Designing a minibinder for co-chaperonin GroES 2

The target is co-chaperonin GroES 2 from Alphaproteobacteria.

Target sequence: MNFRPLHDRVVVKRIDAEEKTAGGIIIPDTAKEKPSQGEIVAVGPGGRDEAGKLIPIDLKVGDRVLFGKWSGTEVKIDGKELLIMKESDIMGVITDVGAKKKAA

Starting binder sequence: SDEELELRRRRAEASRQMQAIIKAAQDGDMDRAYRLYAKEDREYDVFRADAAAFERREARRRARRRSQ

Predicted structure:
């Protein structure tokens, strides 16, 4: 990818892993408001606090994140559909994606 | 609703603005990229505030429908 986000912005690739309905129930009103998921593919240097101090982004490439319906700005970079988000748009990071068994 | 359609329209405009920022950066025109970015950053904060208010109003409407 030929772009690095500035300031407190990150680049996210949307994940459609919930497309399969294998018993997952979506209540109609939640289907309109369900959070989205994505993977961090690039991070900016960080934002500034009230004193002007650089606060590095507390996200890293590869993190799986949750964000709202209205979060981020859709763009296309090198033919890939991606999102530009502020760090503050991220609702959370999925920190345990099901640790694989070690190869014994 | 008309408010939701307007939010979608503003989001589409934001996408065009961000695309221009990316193009400028890829072309090496960083002065243009930073200028456009400062404008887009300010407008994004306003958009997110408005979208949050809209979501709160939608949550109240869903709660009222549930009580009917």

All structures and binding outcomes here are computed predictions, not measurements.

1. Should Arg48Met be avoided? Not necessarily; predicted binding matches that of the template, the best design so far and here the starting binder. On the binder's second helix, Met48 still lies against target Trp70 and Ser71 but gives up arginine's hydrogen bond to Ser71 and salt bridge to Asp89. A new salt bridge from binder Glu55 to target Lys69 may compensate. The template stays.

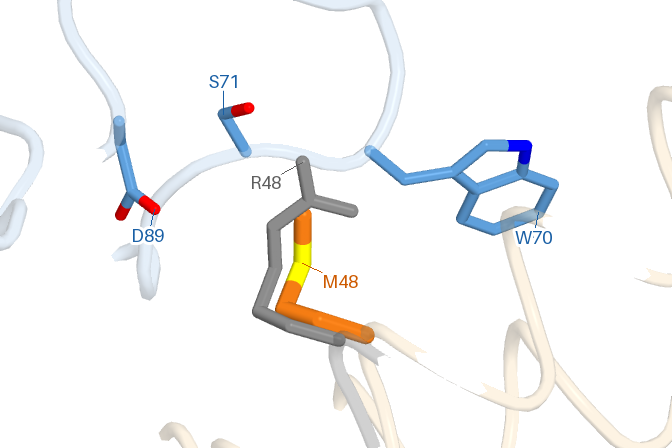
Arg48Met beside target Trp70, Ser71 and Asp89, with the old side chain gray, the new one orange and target residues blue. Here and below, any dashes link polar atoms that lie close in one sampled model; the text goes by what most predictions agree on, which may be fewer bonds.

2. How does Ile21Val fare against the template? It is predicted to fare better. Ile21, on the first helix, has no stable target contact, and the smaller valine only grazes target Leu6. Binder Tyr44 also gains contact with target Thr73, but these small changes do not clearly explain the improvement. This variant becomes the template.

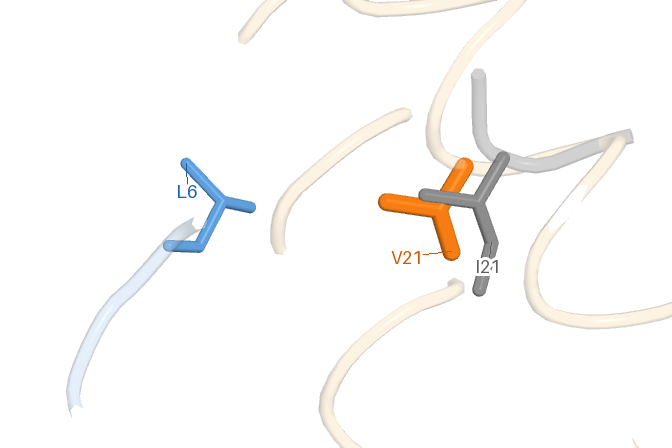
Ile21Val near target Leu6.

3. Should we expect Arg8Glu + Asp41Asn + Arg48Met to leave binding intact or change it? Expect a large change for the worse. Binder position 8 still touches target Trp70, but Asn41 trades salt bridges with target Arg9 and Lys86 for hydrogen bonds, and Met48 drops the bridge to target Asp89. Binder Arg11 also loses its hydrogen bonds to the backbone of target Ser71 and Gly72. These losses may add up, and the template is kept.

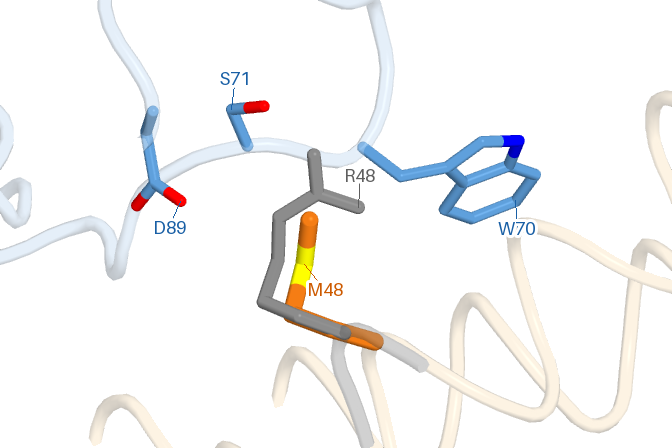
Arg48Met with target Trp70, Ser71 and Asp89.

4. What is the predicted outcome of Ala38Pro + Asp41Asn + Arg48Met? Improved binding. Position 38, in the second helix, makes no lasting target contact as either residue. Asn41 hydrogen-bonds to target Arg9 and Lys86 without aspartate's like charge beside target Asp8, while Met48 touches target Ser71. Binder Tyr37 gains a hydrogen bond to Arg9, and binder Tyr44 settles against it. Variant 3 shares Asp41Asn + Arg48Met, so their effect seems to depend on context. All three mutations enter the template.

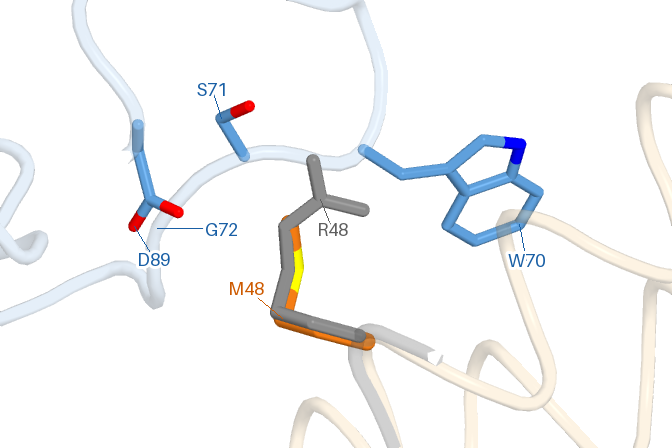
Arg48Met with target Trp70, Ser71, Gly72 and Asp89.

5. Would Tyr34Arg + Tyr37Phe + Asn41Asp be preferred over the template? No, the template is predicted to bind better and stays. Arg34 loses tyrosine's contact with target Leu6 and His7. Phe37 still meets target Leu6, His7 and Arg9 but lacks the hydroxyl to hydrogen-bond with Arg9. Asp41 restores salt bridges to target Arg9 and Lys86, which apparently cannot make up the difference.

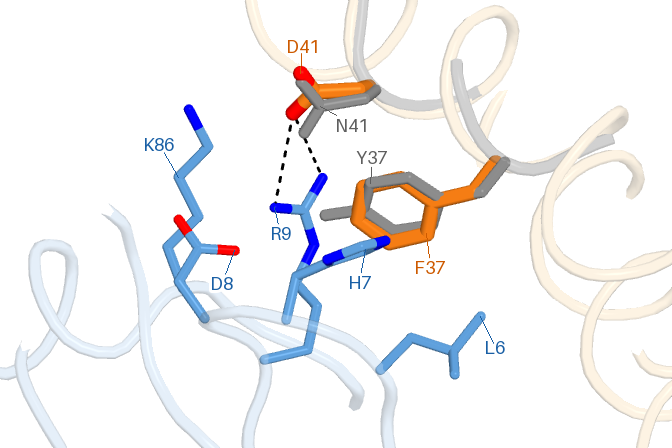
Tyr37Phe + Asn41Asp with target Leu6, His7, Asp8, Arg9 and Lys86.

6. Will Leu7Tyr + Ala25Arg + Tyr37Ser let the binder engage more strongly? No, it is predicted to bind far less strongly, and is set aside. In the template, Leu7 rests on target Trp70, Ala25 on Phe3, and Tyr37 on Leu6, His7 and Arg9. The variant cannot be placed reliably, so crowding at the first two sites and a gap at the third are only possible explanations.

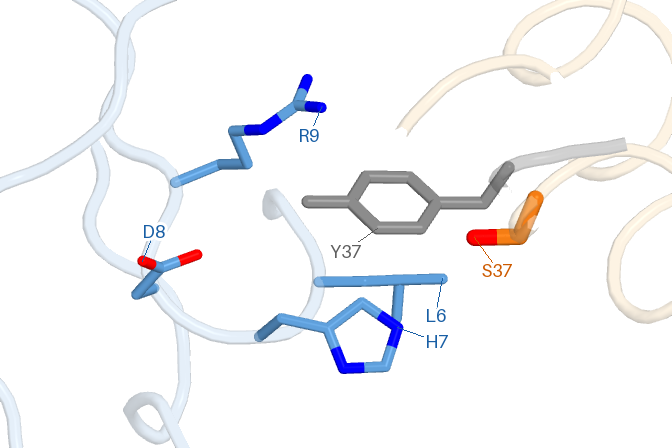
Tyr37Ser with target Leu6, His7, Asp8 and Arg9.

7. Should Tyr37Thr be avoided? Yes, predicted binding drops sharply. The short threonine only brushes target Leu6 and His7, losing both the packing and the hydrogen bond with Arg9. Binder Tyr44 also leaves Arg9. As a lone mutation, it suggests that this target loop needs tyrosine's reach and broad ring. The template keeps Tyr37.

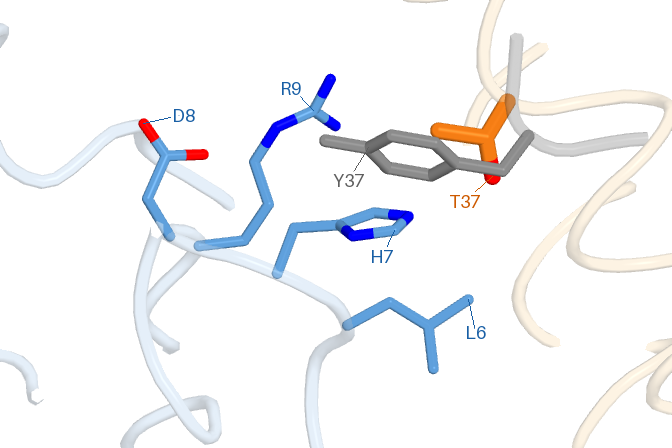
Tyr37Thr with target Leu6, His7, Asp8 and Arg9.

8. How does Ser15Ala + Tyr34Arg + Ala53Glu compare with the template? It fares about equally in the prediction, so the template stays. Ala15 exchanges serine's hydrogen bond to the backbone of target Glu74 for contact with Thr73. Arg34 again lets go of target Leu6 and His7, and position 53 remains off the interface. Tyr34 thus looks replaceable, at least in this combination.

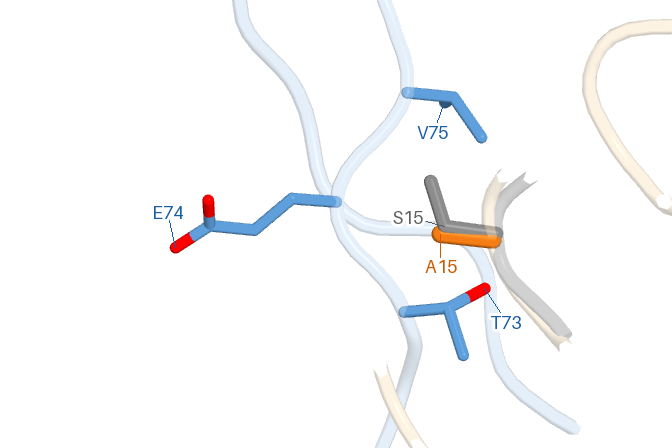
Ser15Ala with target Thr73, Glu74 and Val75.

9. Should we expect Asn41Phe to preserve binding or alter it? Expect it to become much worse. The ring lies against target His7 and Arg9 but cannot form asparagine's hydrogen bonds to Arg9 and Lys86. Binder Tyr37 also loses its hydrogen bond to Arg9, and Tyr44 its contact there. A bulky nonpolar group probably disrupts this charged patch. Asn41 is retained.

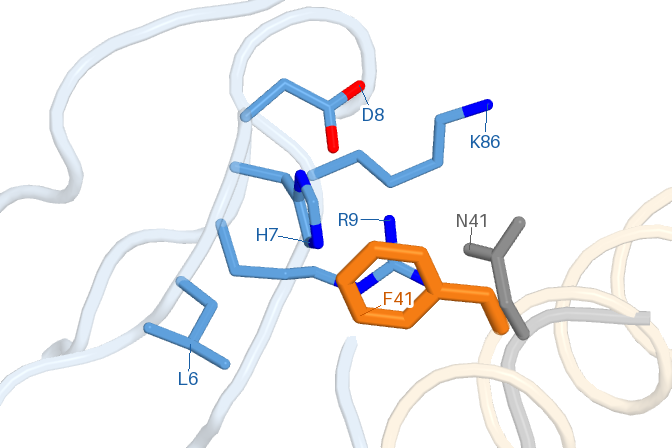
Asn41Phe with target Leu6, His7, Asp8, Arg9 and Lys86.

10. What binding outcome is computed for Met18Val + Glu40Val + Asp45Glu? Severely impaired binding, so the template stands. There, Met18 nestles against target Val75 and Ile84, while Glu40 and Asp45 form salt bridges with target Arg9 and Lys86, respectively. Valine shortens the first side chain and removes the second's charge, and glutamate lengthens the third. Any could matter, but the variant has no trustworthy placement to show which.

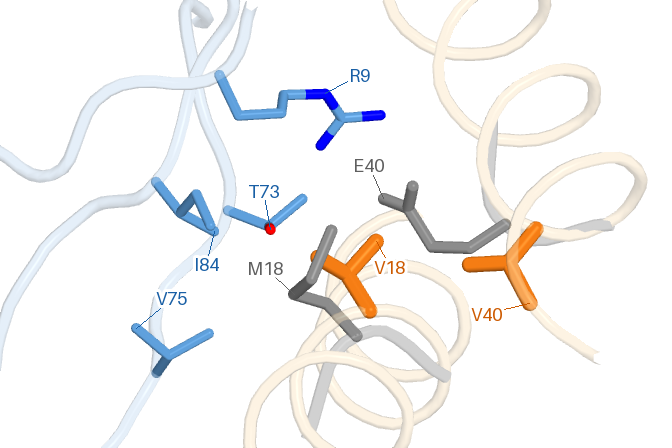
Met18Val + Glu40Val laid onto the earlier design's pose, with target Arg9, Thr73, Val75 and Ile84.

11. Would Met48Leu be preferred for engaging the target? No; neither it nor the template is predicted to bind better. Leucine touches target Trp70 where methionine touches Ser71, and binder Tyr44 slips off target Arg9. This site seems to accept either nonpolar side chain. Met48 stays.

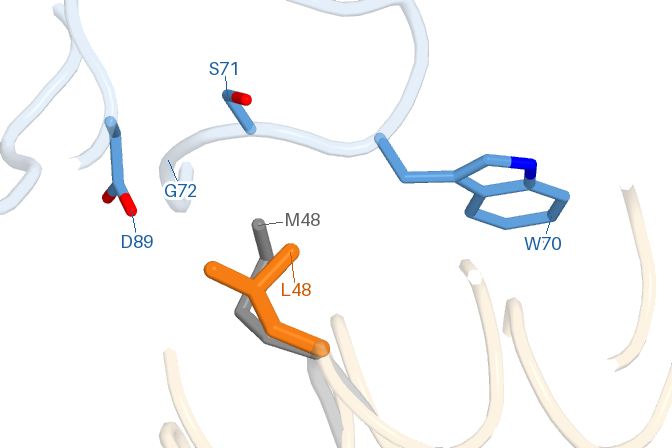
Met48Leu with target Trp70, Ser71, Gly72 and Asp89.

12. Will Arg62Asp strengthen binding? No, modelled binding is about as strong as before. Reversing this charge near the binder's C-terminus removes a salt bridge to target Glu33, and binder Tyr34 loses touch with target His7. The bridge probably adds little, as is common for exposed charge pairs. The template is unchanged.

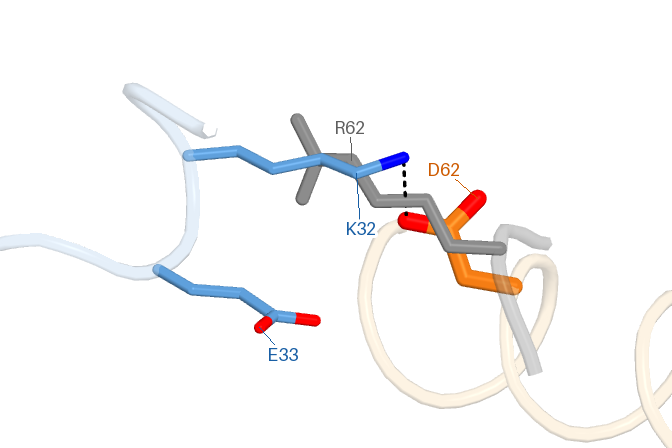
Arg62Asp near target Lys32 and Glu33.

13. Should Arg8Tyr + Ala33Lys + Tyr37Trp be avoided? Yes, predicted binding falls steeply, and the template remains. Tyr8 keeps contact with target Trp70, and Lys33, like alanine, only skims target Leu6. Trp37 still meets target Leu6 and Arg9 but hydrogen-bonds to His7 instead of Arg9. The larger ring may fit poorly, though the variant does not isolate its effect.

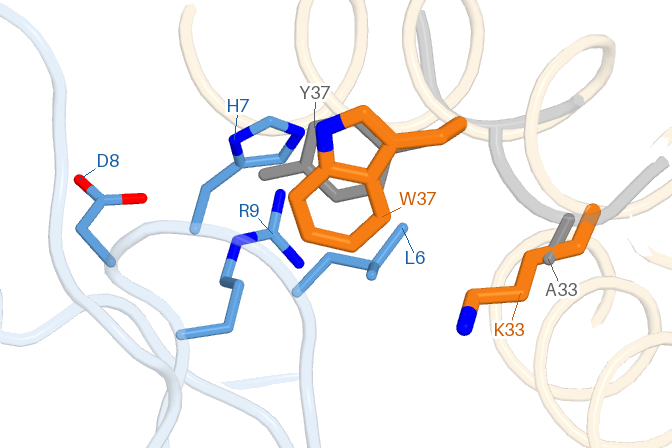
Tyr37Trp + Ala33Lys with target Leu6, His7, Asp8 and Arg9.

14. How does Ala25Leu + Glu40Tyr + Glu55Ile fare? Worse than the template in the prediction, so it is not adopted. Leu25 adds target Leu6 to its Phe3 contact, Tyr40 exchanges the salt bridge with target Arg9 for packing and a hydrogen bond at Thr73, and Ile55 touches target Trp70 without glutamate's hydrogen bond. Binder Asn41 also loses its bond to target Lys86. The added packing seems not to repay the lost polar contacts.

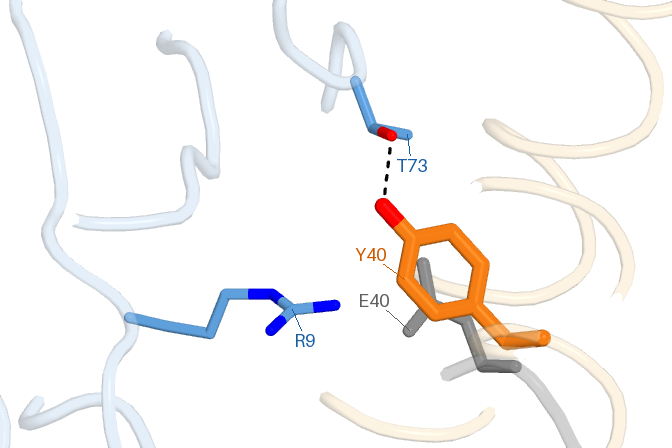
Glu40Tyr with target Arg9 and Thr73.

15. Should we expect Glu4Arg + Leu7Met + Tyr37Asn to maintain binding or shift it? Expect a large shift for the worse. Arg4 and Met7 keep contact with target Trp70, but Arg4 brings a positive charge near target Lys69. Asn37 replaces the ring's contacts with just a backbone hydrogen bond to target His7. Binder Glu40 and Asn41 both release target Arg9, suggesting that the surrounding network unravels. The template holds.

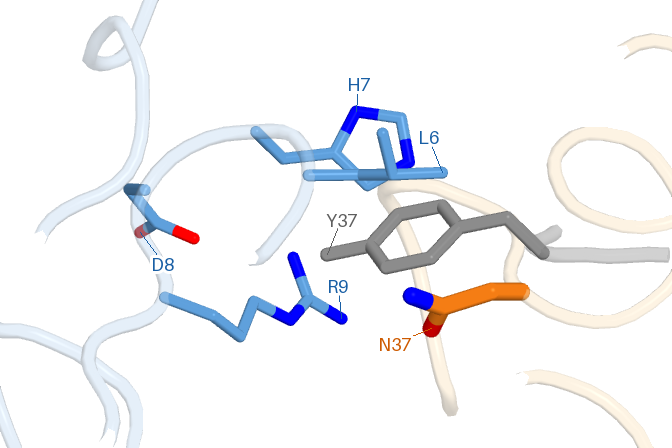
Tyr37Asn with target Leu6, His7, Asp8 and Arg9.

16. What outcome is predicted for Leu7Tyr + Gln19Trp + Asn41Tyr? Greatly impaired binding, so it is not kept. Large rings replace Leu7, which rests on target Trp70, Gln19, which hydrogen-bonds to the backbone of target Lys76, and Asn41, which bonds to target Arg9 and Lys86. With no dependable model of the complex, crowding is only a guess, though it would fit the Asn41Phe result.

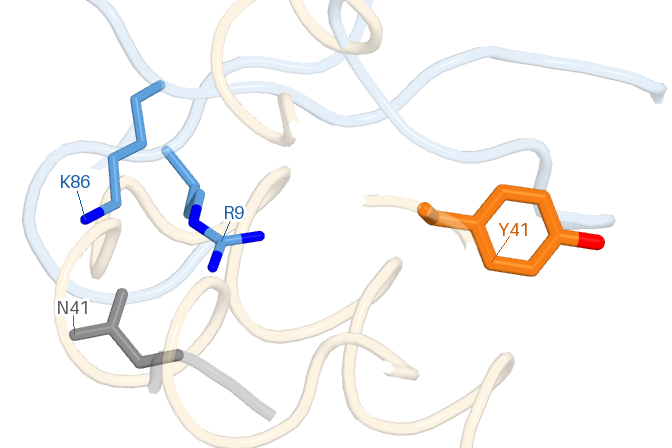
Asn41Tyr laid onto the earlier design's pose, with target Arg9 and Lys86.

The best design overall is variant 4, carrying Ile21Val + Ala38Pro + Asp41Asn + Arg48Met. It has a confidently modelled interface and is predicted to bind far better than the starting binder.

Final binder sequence: SDEELELRRRRAEASRQMQAVIKAAQDGDMDRAYRLYPKENREYDVFMADAAAFERREARRRARRRSQ

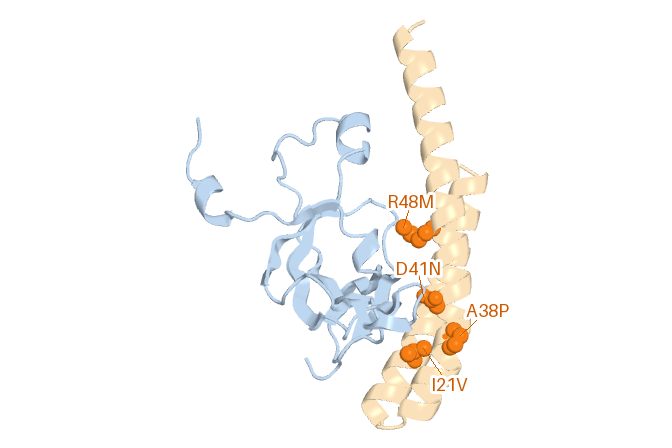
The final complex, with the target pale blue, the binder pale orange and side chains that differ from the start as orange spheres.

The predictions favor tyrosine at binder position 37, covering target Leu6, His7 and Arg9, and a small polar residue at 41, with asparagine in the best design. Acidic Glu40 and Asp45 pair with target Arg9 and Lys86, while Tyr44 spans the surface from Arg9 to Asp89.

The favored design also sets nonpolar Met18, Ile22 and Ala25 against the patch formed by target Phe3, Val75, Ile77 and Ile84. It surrounds target Trp70 with side chains including Leu7, Arg8, Phe47 and Glu55, and bonds to the target backbone through Arg11, Ser15 and Gln19. None of these is tested alone. Valine is preferred to isoleucine at 21, whereas position 48 accepts methionine or leucine and the charge at 62 matters little.

The predictions argue against shortening Tyr37, putting a bulky ring at 41, or trading the polar network around target Arg9 and Lys86 for extra packing.